Reading the interface between a minibinder and a Vibrio BLUF domain protein

The binder covers a surface built from a strand, neighboring loops and parts of several helices on a BLUF domain-containing protein from Vibrio. This surface mixes nonpolar side chains with acidic groups and exposed backbone. Every structure and outcome here comes from computation, and nothing has been measured at the bench.

Target sequence: MSRGNKMKLTKLIYTSSMSDKCNLDEIDNILAEAIGRNASKNITGVLYYSNHYFFQCLEGENKDIEEVFTLIEKDKRHTNIMVVEKAPIATRQFGEWAMAYILQSPLLVPMHQRLMDSDEFDPRLITPTNAHLLLEELKNYLPKAYLATLQ

Starting binder, a helical protein of 90 residues: MKLRAKSREEAIQLIFSLGGMLGQFFAKSGDEESYKRNKEFVERAKKQLAENKDSTTVDVSKEDMEEILKVLKAFFPPLYEKLKKYVVED

In silico complex, binder last:
Amino acid sequence: MSRGNKMKLTKLIYTSSMSDKCNLDEIDNILAEAIGRNASKNITGVLYYSNHYFFQCLEGENKDIEEVFTLIEKDKRHTNIMVVEKAPIATRQFGEWAMAYILQSPLLVPMHQRLMDSDEFDPRLITPTNAHLLLEELKNYLPKAYLATLQ
Amino acid sequence: MKLRAKSREEAIQLIFSLGGMLGQFFAKSGDEESYKRNKEFVERAKKQLAENKDSTTVDVSKEDMEEILKVLKAFFPPLYEKLKKYVVED
């Protein structure tokens, strides 16, 4: 089984609504589960949370993406799943991350106003075009040290 | 030392997002001691905000603030520049 960048990779971008009873404290558990699941299937990606909505990009072999998405669809911690795009890709954008995580923050530039002309993240305004732009912005907020610089 | 926001909502967002980004960084780095200290910092900050529902500031020990600023300056420079605007020395 190949893990290389030359495999046929699929990118899946979707949004969802966090359950009414979930809160920011529960996101750590969601992230830990996603990291374990994604690593075991050679899936990489990013999770963005803002205004009770999730925005997620998954990258991997199509069969693995479909298996994980079936589990995601059954997860009661979110609802209203909307697929923005599912398409083949040549290379991974978040290949060093089983699941990177970014929370909307006053420390970030105001991405929603620039990319979707909205004060808040709104899944109904997401298109493949502005989703790609959002992913580029999110990547810029991940730590700059992808190599083993801690040693 | 303190982190002073313009509103309670902003203070909450600041604490949760800072905690999440640093937690992810320490976890990926394999630094269990810093990961634990970060979680403790977040819990202390959340407790302060819960106990005083009118507060827009969070007390942060000098040790915690220095560690946070050091990590952001080295690994998250744009966030470092933004966070400095919230820091109040006392």

Each mutant is made from, and compared with, the best design so far, called the parent. Edits always refer to binder residues.

What happens with Gln13His, Lys28Ser and Leu79Phe? Gln13 grazes the target's Pro106, Lys28 lies on its Trp97 and hydrogen-bonds to its Glu96 backbone, and Leu79 meets its Leu107 and Tyr141. The mutant ranks far worse, with no reliable bound arrangement. Serine may be too short or phenylalanine too bulky, but the effects cannot be separated.

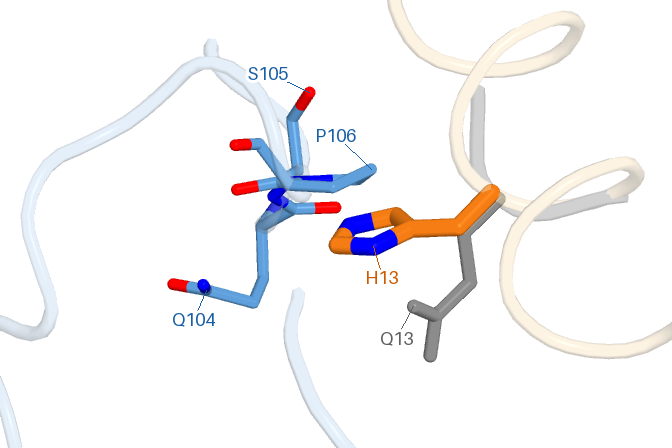
Gln13His, overlaid on the parent's pose near target Gln104, Ser105 and Pro106, with the old side chain gray, the new one orange and target residues blue. Only one of the repeated predictions is pictured each time, with dashes for its possible hydrogen bonds; the discussion ignores those that don't recur across predictions.

How do Lys28Glu and Leu79Pro fare? Lys28 reaches the target's Glu96 backbone and Trp97, while Leu79 in helix 4 rests against its Leu107 and Tyr141. The prediction is essentially unchanged, so the parent stays. Glu28 only brushes Trp97, and Pro79 keeps Tyr141. Binder Leu18 gains Leu107 as other contacts fade. The lysine's hydrogen bond appears dispensable in this combination.

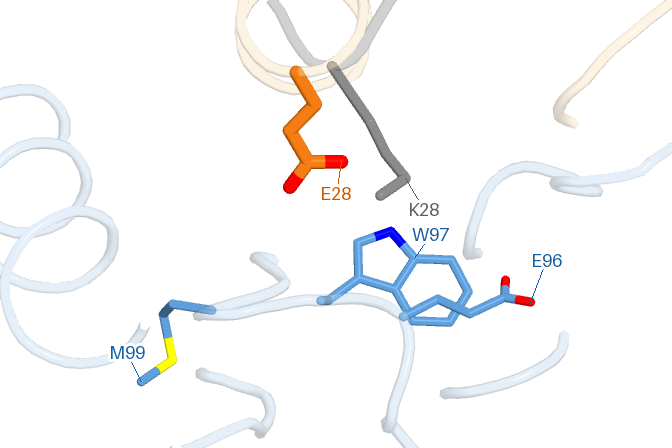
Lys28Glu beside target Glu96, Trp97 and Met99.

What about Phe16Tyr, Ser17Ile and Lys82Ala? Phe16 touches target Leu24, Ser17 sits against target Leu103 and hydrogen-bonds to Ser105, and Lys82 leans on target Leu107. This mutant comes out far behind in the prediction and cannot be placed with confidence. Isoleucine has no hydroxyl for that bond and alanine has little reach, so either could contribute.

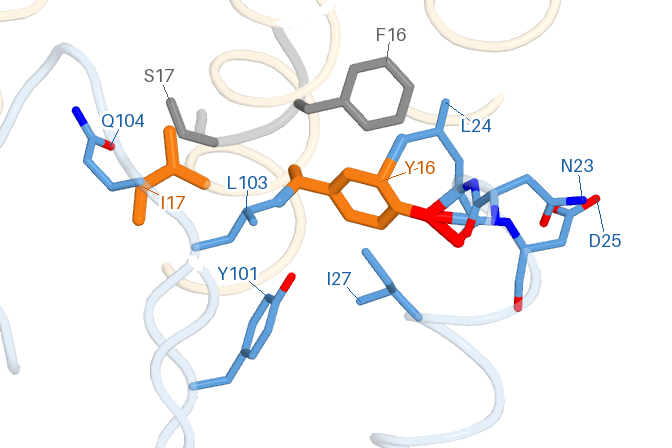
Ser17Ile and Phe16Tyr near target Leu24, Asp25, Tyr101, Leu103 and Gln104.

Where do Lys46Trp and Phe76Met lead? Lys46 in helix 2 forms a salt bridge with target Asp25, and Phe76, in a loop, covers target Pro143. The calculation strongly disfavors the pair and finds no dependable complex. Tryptophan cannot supply the positive charge, and methionine lacks a flat ring to lay against proline. Either loss might matter.

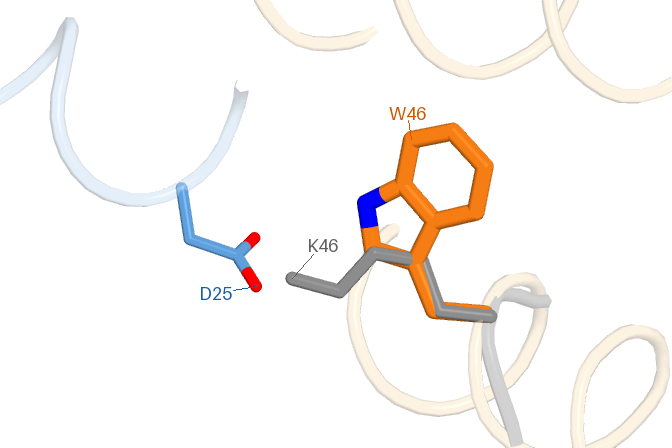
Lys46Trp, overlaid on the parent's pose, with target Asp25.

What is the effect of Gln13Lys with Phe25Ala? Both lie in helix 1, where Gln13 skims target Pro106 and Phe25 presses on target Pro143. The mutant is predicted to bind worse. Lys13 makes only glancing contact with Gln104 and Pro106. Ala25 still reaches Pro143, but binder Phe75 loses target Ala145 and binder Leu83 loses target Leu107. Reduced nonpolar coverage is a plausible cause.

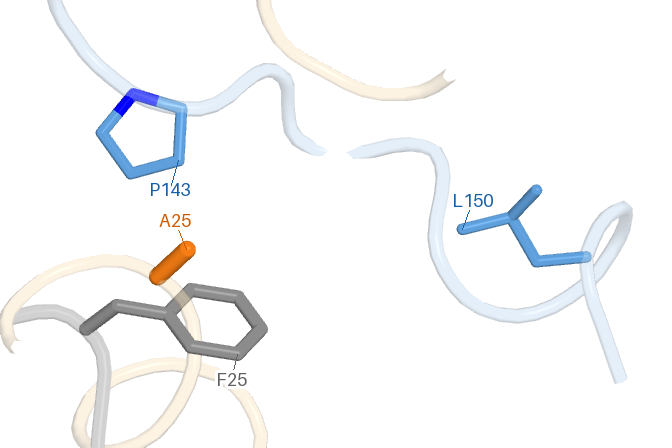
Phe25Ala near target Pro143 and Leu150.

How does the binder respond to Leu14Ile, Phe76Tyr and Leu83Val? Leu14 contacts the target's Pro106 and Leu107, Phe76 its Pro143, and Leu83 its Leu107. It ranks far worse, and no trustworthy pose emerges. The edits look conservative, yet isoleucine and valine branch close to the backbone and suit helices less well than leucine, while tyrosine adds a hydroxyl that may lack a partner.

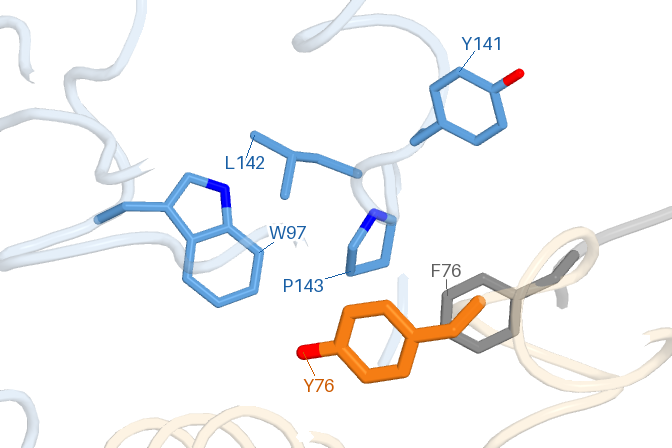
Phe76Tyr among target Trp97, Tyr141, Leu142 and Pro143.

What follows from Ser17Tyr, Gln24Val and Phe76Leu? Ser17 hydrogen-bonds to target Ser105, and Phe76 meets target Pro143. Gln24 lies across the target's Trp97, Ala100 and Tyr101, bonding to the Tyr101 backbone. The calculation puts this mutant far behind, with its placement unresolved. Tyrosine may crowd the serine's site, valine cannot replace the glutamine's side-chain bond, and leucine gives up a ring.

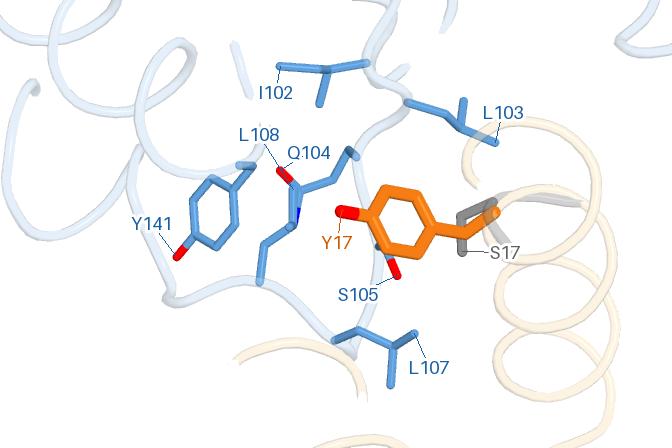
Ser17Tyr, overlaid on the parent's pose, near target Leu103, Gln104, Ser105 and Leu107.

How do Met21Phe, Phe25Leu and Leu79Val compare? Met21 lightly touches the target's Ser105 and Leu107, Phe25 sits on its Pro143, and Leu79 meets its Leu107 and Tyr141. The mutant is predicted to bind far better and becomes the parent, carrying all three edits forward. Phe21 now nestles against target Leu108 and Tyr141, Leu25 reaches target Tyr146, and Val79 keeps its predecessor's partners. The new ring may fill nonpolar space that methionine left open, though no mutant tests it alone.

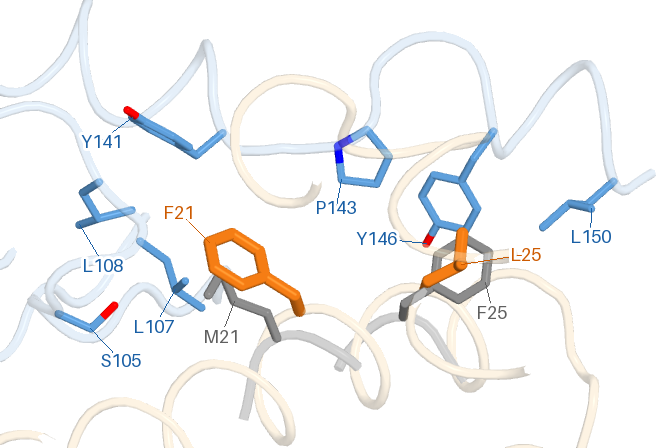
Phe25Leu and Met21Phe with target Leu108, Tyr141, Pro143 and Tyr146.

What comes of Gln24Ser, Val79Leu and Lys82Ile? Gln24 contacts target Trp97 and bonds to the backbone of target Tyr101, while Val79 and Lys82 both touch target Leu107, with Val79 also on Tyr141. The result ranks far worse and has no credible docked position. Serine is probably too short to stand in for glutamine, although the restored leucine or the branched isoleucine could also disturb the packing.

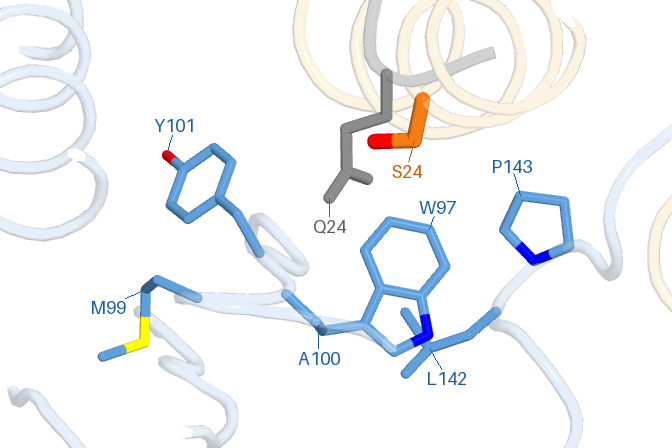
Gln24Ser near target Trp97, Ala100 and Tyr101.

How does the calculation treat Glu10Gln, Gly20Asp and Lys82Met? Glu10 rests on target Pro106, Gly20 has no lasting contact, and Lys82 lies along target Leu107. It disfavors them. Gln10 keeps Pro106, Asp20 reaches target Tyr101, and Met82 adds target Pro110, while binder Leu18 loses Leu107. The contacts do not clearly explain the decline, though holding a charged aspartate against an aromatic ring may be costly.

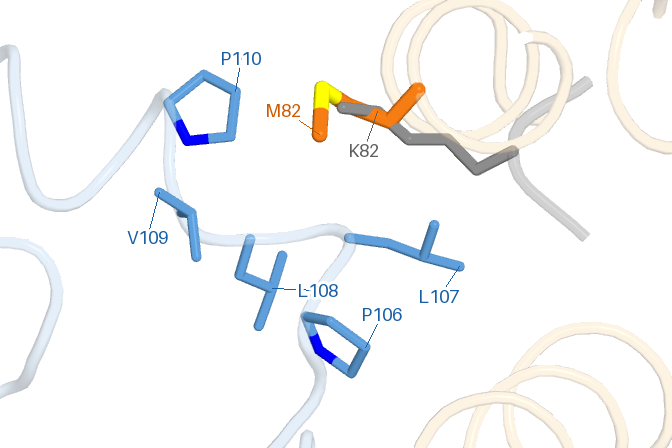
Lys82Met beside target Pro106, Leu107 and Pro110.

What do Leu18Pro, Leu25Ile and Lys39Ala do? Leu18 touches target Leu107, Leu25 touches target Tyr146, and Lys39 has no consistent partner on the target. The mutant falls far behind in the prediction, without a settled binding mode. Proline is a likely suspect, since it removes a backbone hydrogen bond in the middle of helix 1, which presents much of the interface.

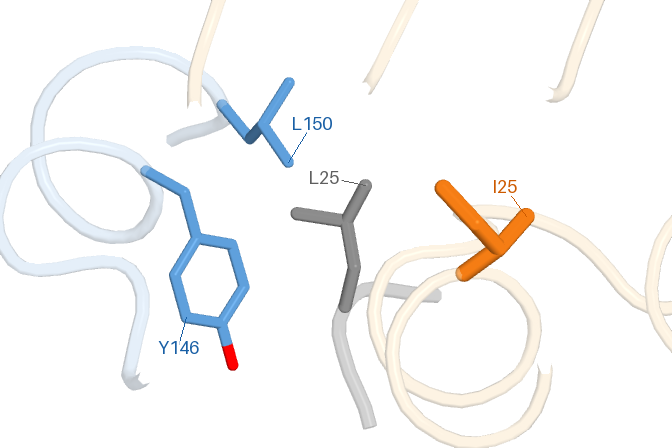
Leu25Ile, overlaid on the parent's pose, with target Tyr146 and Leu150.

And Lys39Gly, Lys46Tyr and Leu83Phe? Lys39 makes no steady target contact, Lys46 pairs with target Asp25, and Leu83 meets target Leu107. This set ranks far worse, and its pose is uncertain. As with tryptophan, an aromatic residue at 46 forfeits the salt bridge, but glycine may also loosen helix 2 and phenylalanine may crowd helix 4.

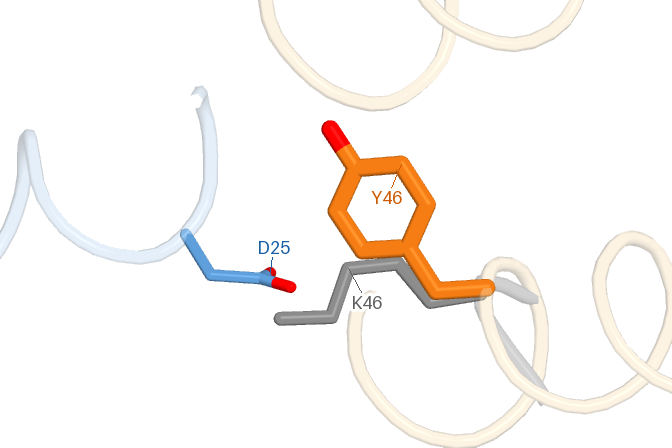
Lys46Tyr, overlaid on the parent's pose, with target Asp25.

How do Leu25Ala and Ser29Thr turn out? Both original side chains lie against target Tyr146. The mutant comes out behind in the prediction. Ala25 has no stable contact and Thr29 merely grazes target Ala148, so neither holds Tyr146. Both mutants with alanine at 25 rank lower, suggesting that this position needs more nonpolar bulk, although each carries a second edit.

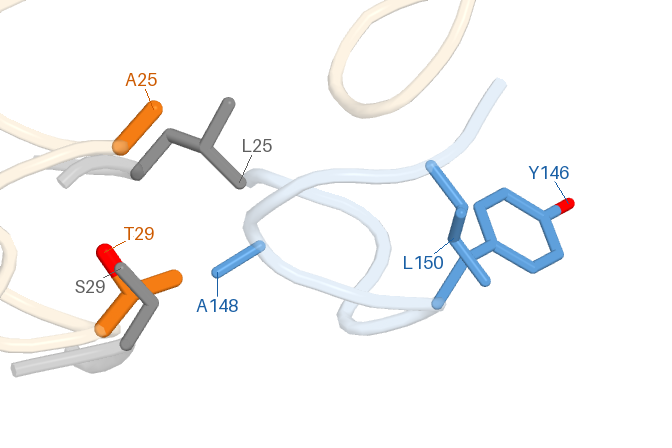
Ser29Thr and Leu25Ala near target Tyr146, Ala148 and Leu150.

What happens with Glu10Asp and Gln13Asn, each shorter by a methylene group? Glu10 touches target Pro106, and Gln13 touches target Ser105 and Pro106. The calculation favors the pair, which becomes the parent. Asp10 retains Pro106, and Asn13 hydrogen-bonds to target Gln104. Binder Phe16 gains target Tyr49 and Gln104, though Phe21 loses target Leu108. The shorter side chains may let helix 1 settle against this loop, but the credit cannot be divided.

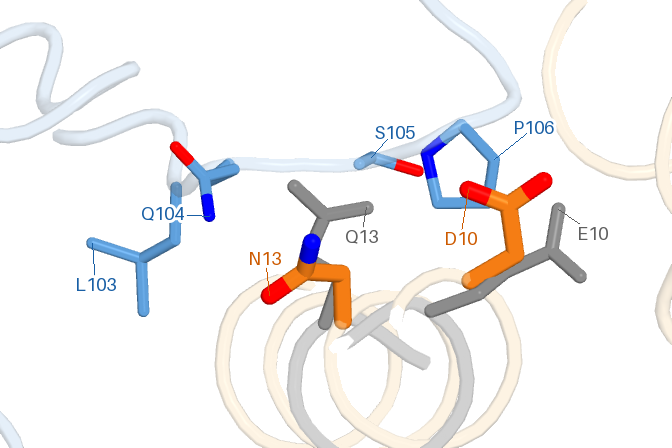
Gln13Asn and Glu10Asp beside target Gln104, Ser105 and Pro106.

What about Asn13Asp with Phe16Tyr? Asn13 bonds to target Gln104, and Phe16 sits among the target's Leu24, Tyr49, Leu103 and Gln104. The mutant ranks about level, and the parent is kept. Asp13 preserves the bond. Tyr16 keeps Leu24 and hydrogen-bonds to target Asp25 but gives up its other partners, while binder Phe21 loses target Ile102 and Tyr141. The added bond may simply offset the lost packing.

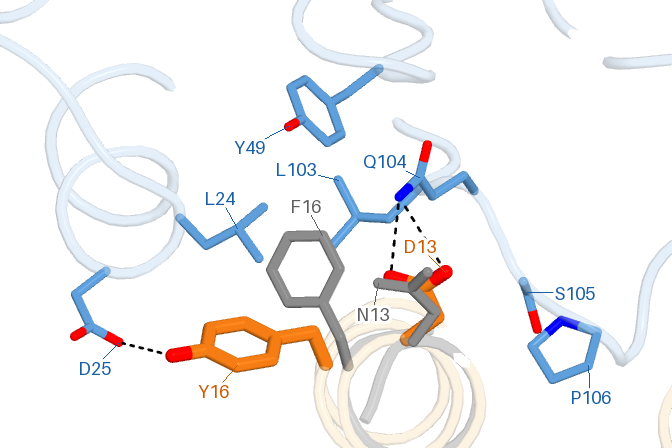
Phe16Tyr and Asn13Asp with target Leu24, Asp25, Tyr49 and Gln104.

The best design overall carries Glu10Asp, Gln13Asn, Met21Phe, Phe25Leu and Leu79Val. It is predicted to bind far better than the start, with a confidently modelled interface.

Final sequence: MKLRAKSREDAINLIFSLGGFLGQLFAKSGDEESYKRNKEFVERAKKQLAENKDSTTVDVSKEDMEEILKVLKAFFPPVYEKLKKYVVED

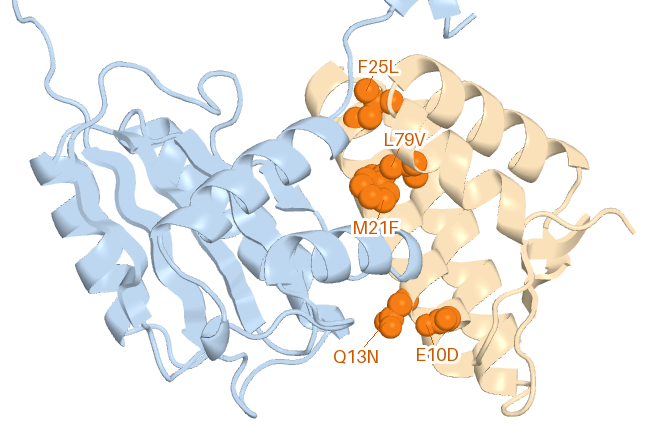
The whole final complex, with the target pale blue, the binder pale orange and side chains that differ from the start as orange spheres.

What does this target want from a binder? Since edits were always combined, the advice rests on inference. The predictions favor nonpolar coverage of the target's Tyr141 and its surroundings. Binder Phe21 meets Ile102 and Tyr141, Leu25 meets Pro143, Phe76 spans Tyr141 to Pro143, and the compact Val79 touches Tyr141. Binder Phe75 adds packing on target Ala145, Tyr146 and Leu150, and a backbone bond to Lys144.

Along the target's Gln104 to Leu107 stretch, the predictions favor short polar binder residues, namely Asp10, asparagine or perhaps aspartate at 13, and Ser17. Beside these, binder Leu14, Lys82 and Tyr86 cover Leu107, and an aromatic ring at 16 rests on target Leu24. Binder Gln24 bonds to the target's Tyr101 backbone, while binder Lys46 and, in the final model, Lys39 pair with target Asp25 and Asp28. Binder position 28 seems more forgiving.

The calculation disfavors the mutants that enlarge binder Ser17, shorten Gln24, reduce position 25 to alanine, replace Phe76, exchange Lys46 for an aromatic residue or put proline in the middle of helix 1, so these are the changes to avoid.